# Antibody variants against a probable Fe(2+)-trafficking protein

The target is a probable Fe(2+)-trafficking protein from Pseudomonadota.

Target sequence: MSRTVFCRKHQQELEGLERPPFPGPAGEDVFNNISRQAWDEWTAHQTRLINEKRLNTMDKEARKYLTEQRTKFLSGDDYDKAEGYVPEKN

Starting Fv (heavy chain H: and light chain L:, each numbered sequentially; target residues take no prefix): VH: DVQLQESGPSLVKPSQTLSLTCSVTGDSSRIEFWSWIRKFPGNRLEYMGYVLLSGLTDYNPSLKSRISITRDTSKNQYYLDLNSVTTEDTATYYCANLIYDYWGQGTLVTVSA VL: DIVLTQSPATLSVTPGNSVSLSCRASQSVGKFLHWYQQKSHESPRLLIKYASELESGIPSRFRGRGRGTRFRLSINSVETEDFGMYFCQQSYNQPFTFGGGTKLEIK

Here is the predicted structure of the unmutated complex.
């Protein structure tokens, strides 16, 4: 059950996911390169972004934004913060 | 240990909205998305789209003006709405997760006047 | 859309003989090609994932091969329980697509 991956986010060997979290090459990339810890951190962060920015997840721009933030978050790049407070929408 | 059950009407009139429910039971805590797939007469399969637990969706472009996939995570239910149906939408509809190979038993929906 | 063309449309075989089914993609899908079986009045069942990986619980007489645009599913010594429809499915690009299927029937 527990498999290990070298987590791109945390730069160390950590427990990986059991299966890709969604289909296709992007889901496979997460499966191979992102720890369960990092994925769970992203999932929590995504939820905070959605709630605090009041994103409509059926909206094309919201989906594009969240996909871009996922990439940044999981690679360790600069991403939008949501430490309990989301930047106000302009 | 996950079970999927489709429910909804078996007959829909042209121009109406086809609405189906997928009820998920068992230990689905690891499952992060659910899909709808349909099989037409003549055994052609079509991937319709999926919804993530976050509410994000990805639809087959051929359907995107007519399709809506939503969820109610508190009920562990996932919904398909297909607007403006024609007789060409007659098919067996499945809810599924292709990564875990979970499928409902399928429900035949006939579109007929 | 990536078109998956399966051939032959129908394949008649006597149990005990071996068969091979073809799936061709209109553009490369890498290894993101999967094989499903569907028997009458049943839901589809995954046999092979990622071109060649046998799914847990599937008999070893099933074997997948290929990469890119050309894929094959082989069944060694076909058993009576193997008759039904076989579909390839790609997960490389949205929308994900299925092949038109090959019907495996008793000769």
């Amino acid at each position: 059950m527990s498999r290990t991956v070298f987590c791109r986010k945390h730069q160390q060997e950590l427990e990986g996911l059991e299966r890709p979290p969604f289909p296709g090459p992007a889901g496979e990339d997460v499966f191979n390169n992102i720890s369960r810890q990092a994925w769970d951190e992203w999932t929590a962060h995504q939820t905070r972004l959605i709630n605090e920015k009041r994103l409509n997840t059926m909206d094309k721009e919201a989906r594009k934004y969240l996909t871009e933030q996922r990439t940044k978050f999981l690679s360790g790049d600069d991403y939008d913060k949501a430490e309990g407070y989301v930047p106000e929408k302009n | 240990d996950v079970q999927l059950q489709e429910s909804g009407p078996s007959l829909v009139k042209p121009s109406q909205t086809l609405s189906l429910t997928c009820s998920v039971t068992g230990d689905s805590s690891r499952i992060e998305f659910w899909s709808w797939i349909r099989k037409f007469p003549g055994n052609r399969l079509e991937y319709m789209g999926y919804v993530l637990l976050s509410g994000l969706t990805d639809y087959n472009p051929s359907l995107k003006s007519r399709i809506s996939i939503t969820r109610d995570t508190s009920k562990n239910q996932y919904y398909l709405d297909l607007n403006s149906v024609t007789t060409e939408d007659t098919a067996t509809y499945y809810c599924a997760n292709l990564i875990y190979d979970y499928w409902g038993q399928g429900t035949l929906v006939t579109v007929s006047a | 859309d990536i078109v998956l063309t399966q051939s032959p449309a129908t394949l008649s075989v006597t149990p005990g003989n071996s068969v091979s089914l073809s799936c061709r993609a209109s553009q490369s899908v890498g290894k993101f090609l999967h094989w499903y079986q569907q028997k009458s009045h049943e839901s589809p069942r995954l046999l092979i994932k990622y071109a060649s990986e046998l799914e847990s619980g599937i008999p070893s007489r099933f074997r997948g091969r290929g990469r890119g645009t050309r894929f094959r599913l082989s069944i060694n010594s076909v058993e009576t329980e193997d008759f039904g429809m076989y579909f390839c499915q790609q997960s490389y690009n949205q929308p994900f697509t299925f092949g038109g299927g090959t019907k495996l029937e008793i000769k």

All structures and outcomes here come from computer predictions, with nothing measured in a laboratory.

## CDR-H2 and the target's helices

What does H:L56R, in CDR-H2, do to the starting design, our first reference? It is predicted to be damaging. Leucine rests against T57, R63 and L66, whereas arginine leaves that patch and hydrogen-bonds to Q46. The salt bridge from H:R30 to E18 also disappears. A positive charge probably makes a poor replacement for a hydrophobic side chain beside L66 and the positive R63.

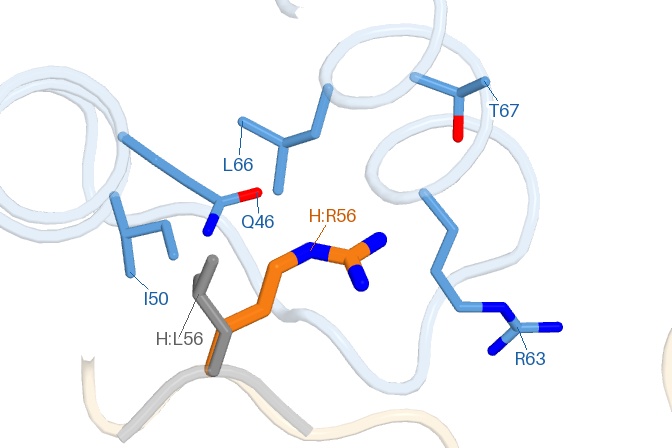
H:L56R with the old binder overlaid on the new pose, showing the old side chain in gray, the new in orange, and target Q46, I50, R63, L66 and T67 in blue. In every panel, a dashed line is a polar contact in that particular model; the description keeps to bonds found in a majority of the models.

How does H:S54I fare in the same loop? It is predicted to be tolerated. Serine only grazes Q46, I50 and T57, while isoleucine settles against Q46. The added contact brings no clear benefit, so the reference keeps serine.

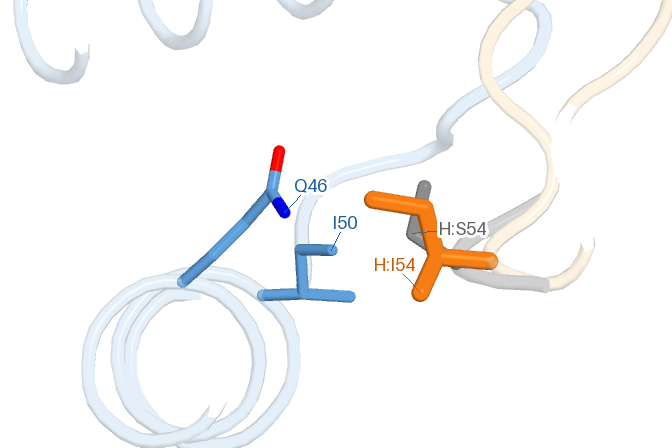
H:S54I beside target Q46 and I50.

## The proline-rich loop and the edges of the site

What follows from H:I99Y in CDR-H3? The variant is expected to be a weaker binder. Tyrosine keeps the backbone hydrogen bond to R19 and still meets P20 and P23, but loses isoleucine's packing against R19 and F22. L:F32 also parts from G24 and P25, suggesting that the bulky ring disturbs how the target loop sits across the two chains.

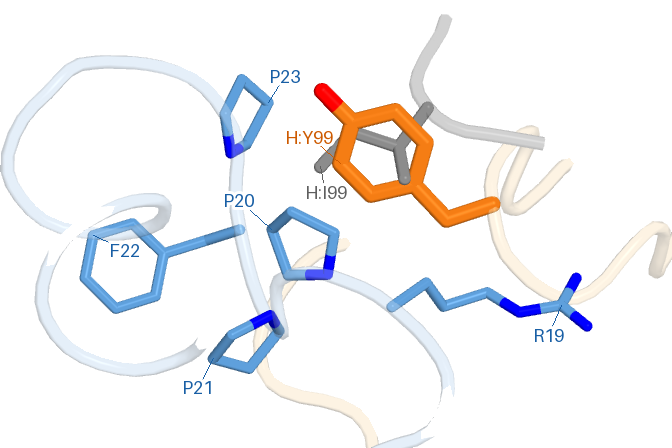
H:I99Y with target R19, P20, P21, F22 and P23.

Does L:F32Y, in CDR-L1, make a difference? Predicted binding is essentially unchanged. Phenylalanine lies against G24, P25 and E28. Tyrosine retains P25 and E28 and adds a hydrogen bond to E28, but gives up G24. Either ring seems to serve, and phenylalanine stays.

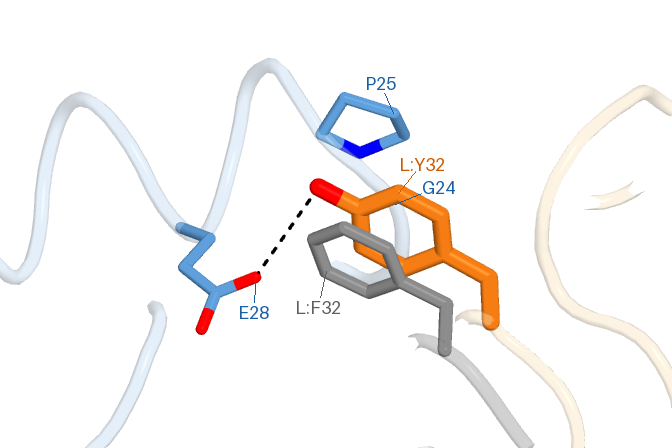
L:F32Y with target G24, P25 and E28.

What is the effect of H:Y59I in CDR-H2? It is predicted to be advantageous, and this variant becomes the reference. Tyrosine merely brushes M58, and isoleucine makes no lasting contact with the target, so the contacts do not explain the gain.

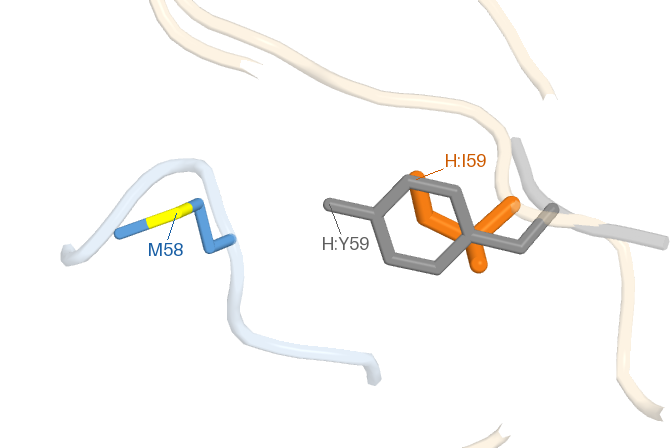
H:Y59I near target M58.

How does the complex respond to H:Y100V in CDR-H3? Its predicted stability stays about level, and the substitution is not kept. Valine leans on R19 as tyrosine does, so an aromatic ring appears unnecessary here. The like charges of L:K49 and R19 also move apart, without evident benefit.

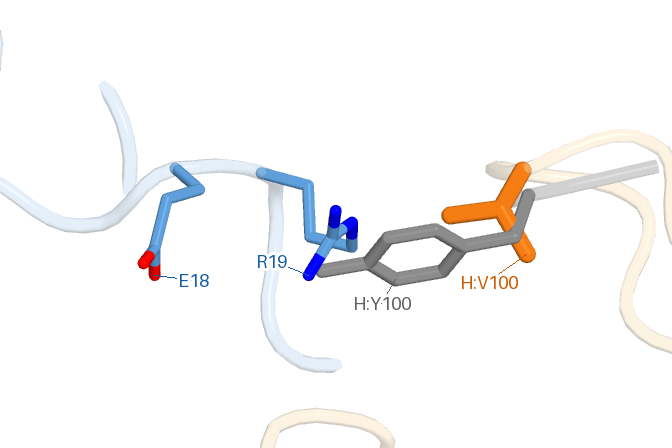
H:Y100V with target E18 and R19.

What happens with H:L56I in CDR-H2? The substitution is predicted to be neutral, and the reference keeps leucine. Isoleucine covers the same T57, R63 and L66 patch. Set beside the arginine result, this suggests that hydrophobic character matters more than where the side chain branches.

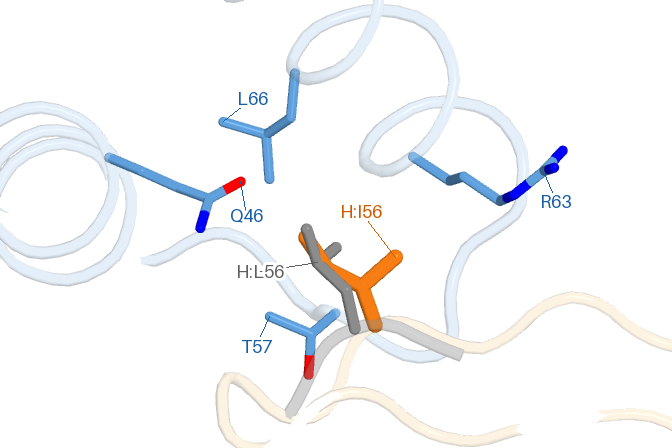
H:L56I with target Q46, T57, R63 and L66.

And L:F32V, back in CDR-L1? It is predicted to destabilize the complex severely. Valine holds none of the ring's contacts with G24, P25 and E28. L:Y92 loses P25 as well, and H:E32 loses its hydrogen bond to W39. New contacts from H:E32 to P21 and H:S54 to Q46 do not compensate. Since phenylalanine and tyrosine both work, this surface probably needs the reach and flat face of an aromatic ring.

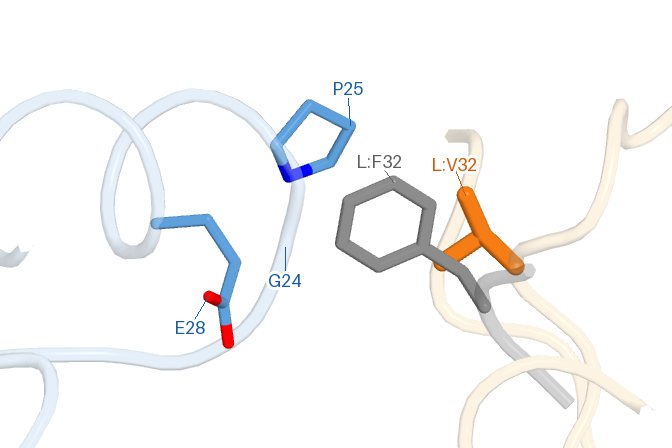
L:F32V with target G24, P25 and E28.

## CDR-H2 and the light chain

What comes of combining H:Y50R, H:T57F and H:D58A in CDR-H2 with the framework substitution L:K49G? A weaker binder is expected. Phenylalanine turns threonine's glancing contacts into packing against M58 and R63, and glycine removes a positive charge near R19. Arginine loses tyrosine's light touch on F22 and P23, while H:58 stays clear of the target before and after. Some of these changes look helpful, but the set is dropped, and no single member can be blamed.

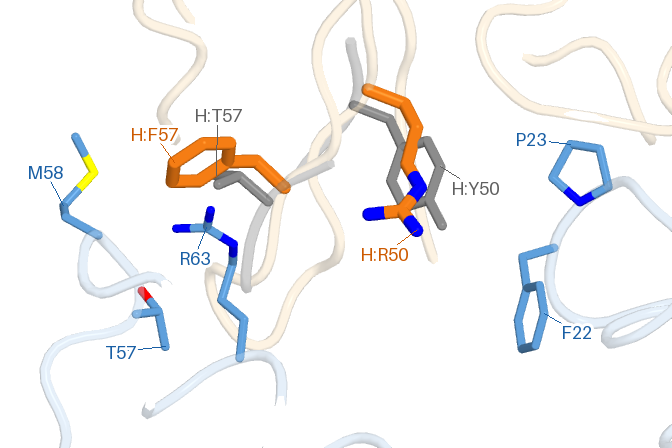
H:T57F and H:Y50R with target F22, P23, T57, M58 and R63.

Where does H:D58I lead on its own? It is predicted to stabilize the complex and joins H:Y59I in the reference. Aspartate has no persistent target contact, and isoleucine only just reaches R63. Elsewhere H:Y50 closes onto F22, H:L56 leaves L66, and H:E32 shifts its packing from W39 to P21, approaching the like-charged D40. The gain may come from this resettling, since the direct contact is too faint to explain it.

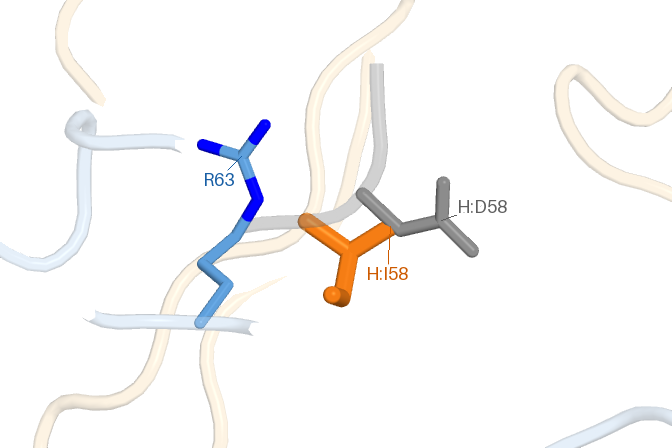
H:D58I near target R63.

How does H:S54H compare with this reference? The prediction is that it is damaging. Serine by now hydrogen-bonds to Q46 and fits against Q46 and T47, whereas histidine keeps only the packing with Q46. H:L56 moves from Q46 to R63, and H:T57 loses a hydrogen bond to target T57. Isoleucine was accepted in the earlier setting, so size alone is an unlikely explanation; the ring may fit this pose poorly.

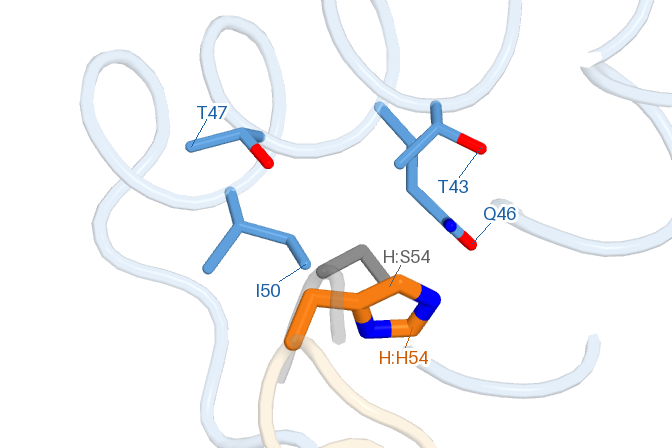
H:S54H with target T43, Q46, T47 and I50.

What do H:L52M and H:L56I in CDR-H2 do together with L:S91D and L:Q94E in CDR-L3? This variant is expected to be a stronger binder, and all four substitutions enter the reference. Methionine presses against F22, which leucine only skims. H:56 moves from Q46 and T57 to the patch of T57, R63 and L66. Aspartate firms up serine's faint contact with P23, and glutamate forms a salt bridge with R63 where glutamine had no partner.

Nearby, H:T57 pairs its backbone with that of target T57, H:I99 gains F22 as H:Y50 loses it, and H:E32 returns to W39, away from D40. Hydrophobic cover for F22 and an opposite charge for R63 both make chemical sense, but the credit belongs to the group. H:L56I alone was neutral in an earlier reference.

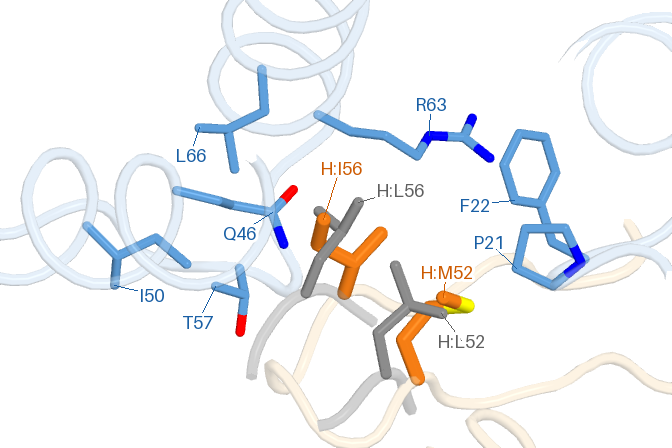
H:L56I and H:L52M with target P21, F22, Q46, I50, T57, R63 and L66.

## Around target residues R19 to P23

What is the result of H:F33D in CDR-H1? It is predicted to destabilize the complex. Phenylalanine nestles against P21, F22 and P23, which aspartate hardly reaches, and H:Y50 loses P23 too. These nonpolar rings offer a carboxylate little in return for shedding its water, which probably explains the loss.

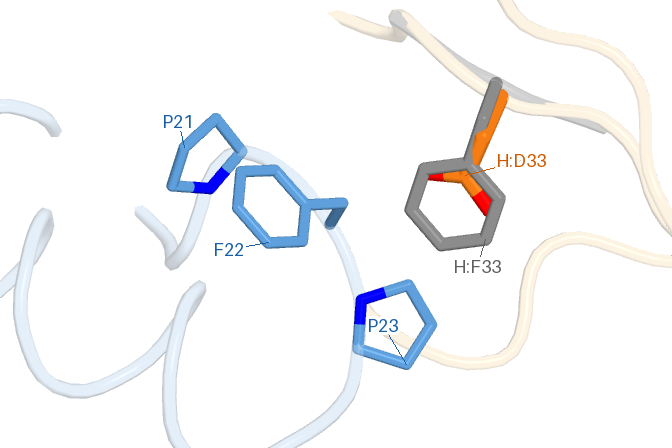
H:F33D with target P21, F22 and P23.

How does L:E55M, in CDR-L2, play out? It is predicted to be tolerated, though it is not adopted. Methionine gives up the salt bridge to R19 and finds no replacement, and L:D91 loses P23. L:K49 also ceases to sit near R19, so relief of that repulsion may offset the lost attraction.

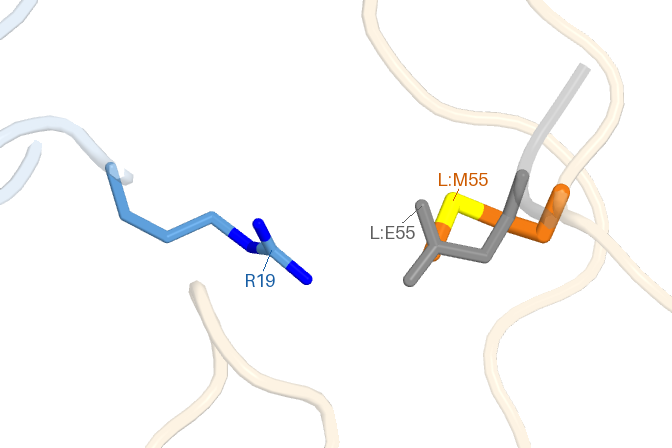
L:E55M near target R19.

What about H:I99S in CDR-H3? Little change in binding is predicted, and isoleucine stays. Serine gives up packing against R19, P20, F22 and P23, but preserves the backbone hydrogen bond to R19 and adds a hydrogen bond to the backbone of P20. H:Y100 gains E18 and L:Y50 gains E28, while L:D91 loses P23. Polar bonding can apparently stand in for packing here, which supports bulk as the problem with tyrosine.

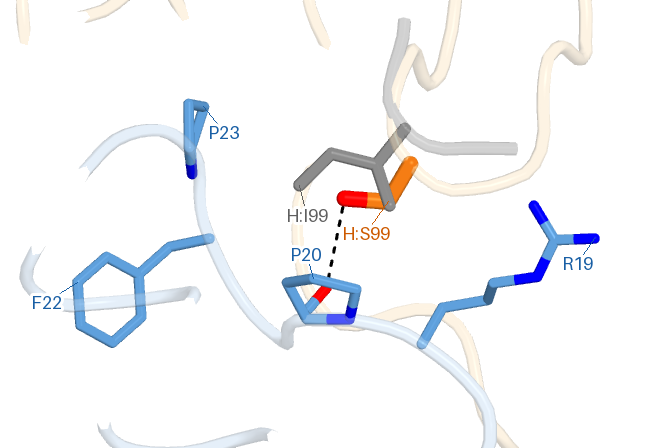
H:I99S with target R19, P20, F22 and P23.

How does H:Y50R, in CDR-H2, behave by itself? The model rates it about equal to the reference, which stands. Arginine lies against P23 as tyrosine does. H:T57 gains a backbone hydrogen bond to R63, while the H:M52 contact with F22 and the L:E94 salt bridge with R63 are lost. Neither of those contacts seems indispensable, although the new bond may compensate.

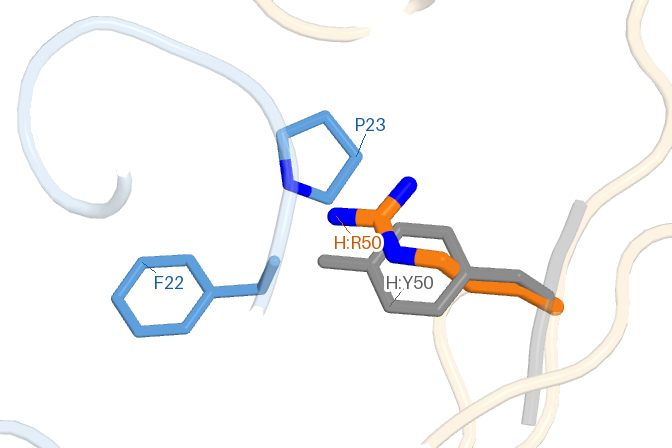
H:Y50R with target F22 and P23.

What does H:Y50W do at the same position? It is predicted to be tolerated and is not carried forward. Tryptophan keeps P23 and extends to F22 with no clear advantage. Covering P23 seems sufficient, and several large side chains can do it.

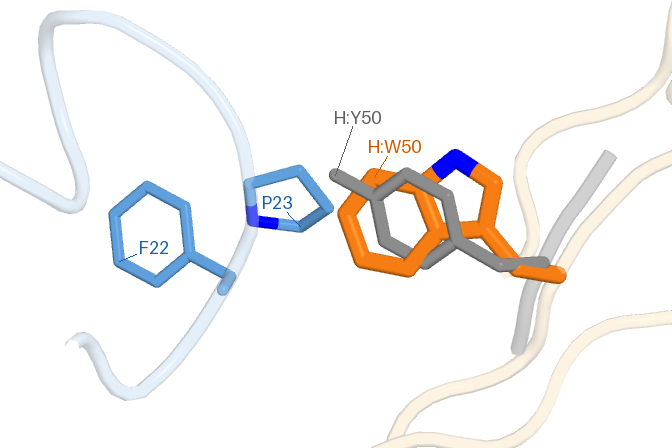
H:Y50W with target F22 and P23.

What happens when H:Y50F and H:G55R in CDR-H2 accompany H:I99V in CDR-H3 and L:E55D in CDR-L2? The combination is predicted to be damaging and is set aside. Phenylalanine retains P23, and arginine retains glycine's backbone hydrogen bond to T57. Valine still holds R19 and P20 but loses F22 and P23, and the shorter aspartate loses the salt bridge to R19. L:Y50 gains contact with E28.

Similar losses were tolerated separately with H:I99S and L:E55M. They may add up here, or arginine may strain a backbone shape suited to glycine, but this variant cannot separate those possibilities.

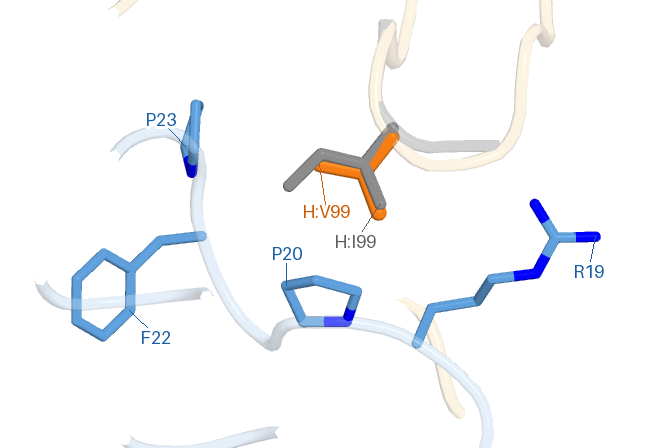
H:I99V with target R19, P20, F22 and P23.

## What this target wants

The best design carries H:L52M, H:L56I, H:D58I, H:Y59I, L:S91D and L:Q94E. It is expected to be a much stronger binder than the start, and its interface is predicted with confidence.

Final Fv: VH: DVQLQESGPSLVKPSQTLSLTCSVTGDSSRIEFWSWIRKFPGNRLEYMGYVMLSGITIINPSLKSRISITRDTSKNQYYLDLNSVTTEDTATYYCANLIYDYWGQGTLVTVSA VL: DIVLTQSPATLSVTPGNSVSLSCRASQSVGKFLHWYQQKSHESPRLLIKYASELESGIPSRFRGRGRGTRFRLSINSVETEDFGMYFCQQDYNEPFTFGGGTKLEIK

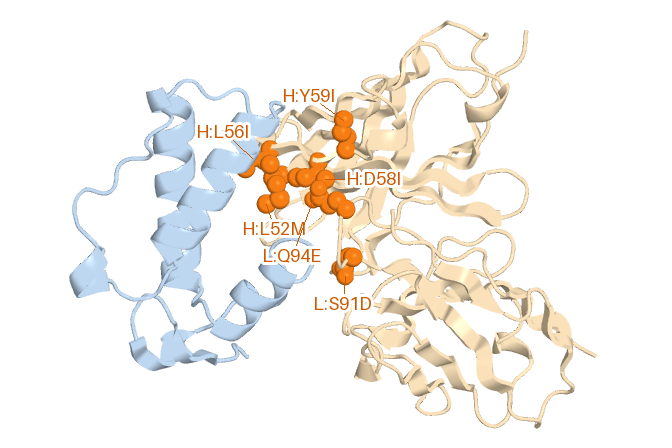
The final complex, with the target in pale blue, the binder in pale orange and side chains that differ from the start as orange spheres.

The predictions favor aromatic cover for the target's proline-rich stretch: phenylalanine at H:33 over P21, F22 and P23, and phenylalanine or tyrosine at L:32 over P25 and E28. H:99 keeps a backbone hydrogen bond to R19 and accepts isoleucine or serine. H:50 meets P23 about equally well with tyrosine, tryptophan or arginine.

At the patch of T57, R63 and L66, they favor leucine or isoleucine at H:56, with isoleucine at H:58 and H:59, although contacts explain little of those two gains. Methionine at H:52, aspartate at L:91 and glutamate at L:94 are supported only as a group with H:L56I.

The predictions argue against valine at L:32 most strongly, and also against aspartate at H:33, arginine at H:56, tyrosine at H:99 and histidine at H:54. Around R19, the salt bridge from L:55 and the ring at H:100 each appear dispensable. Preserving the close fit over the proline-rich loop and the hydrophobic patch seems to matter more than adding an isolated contact.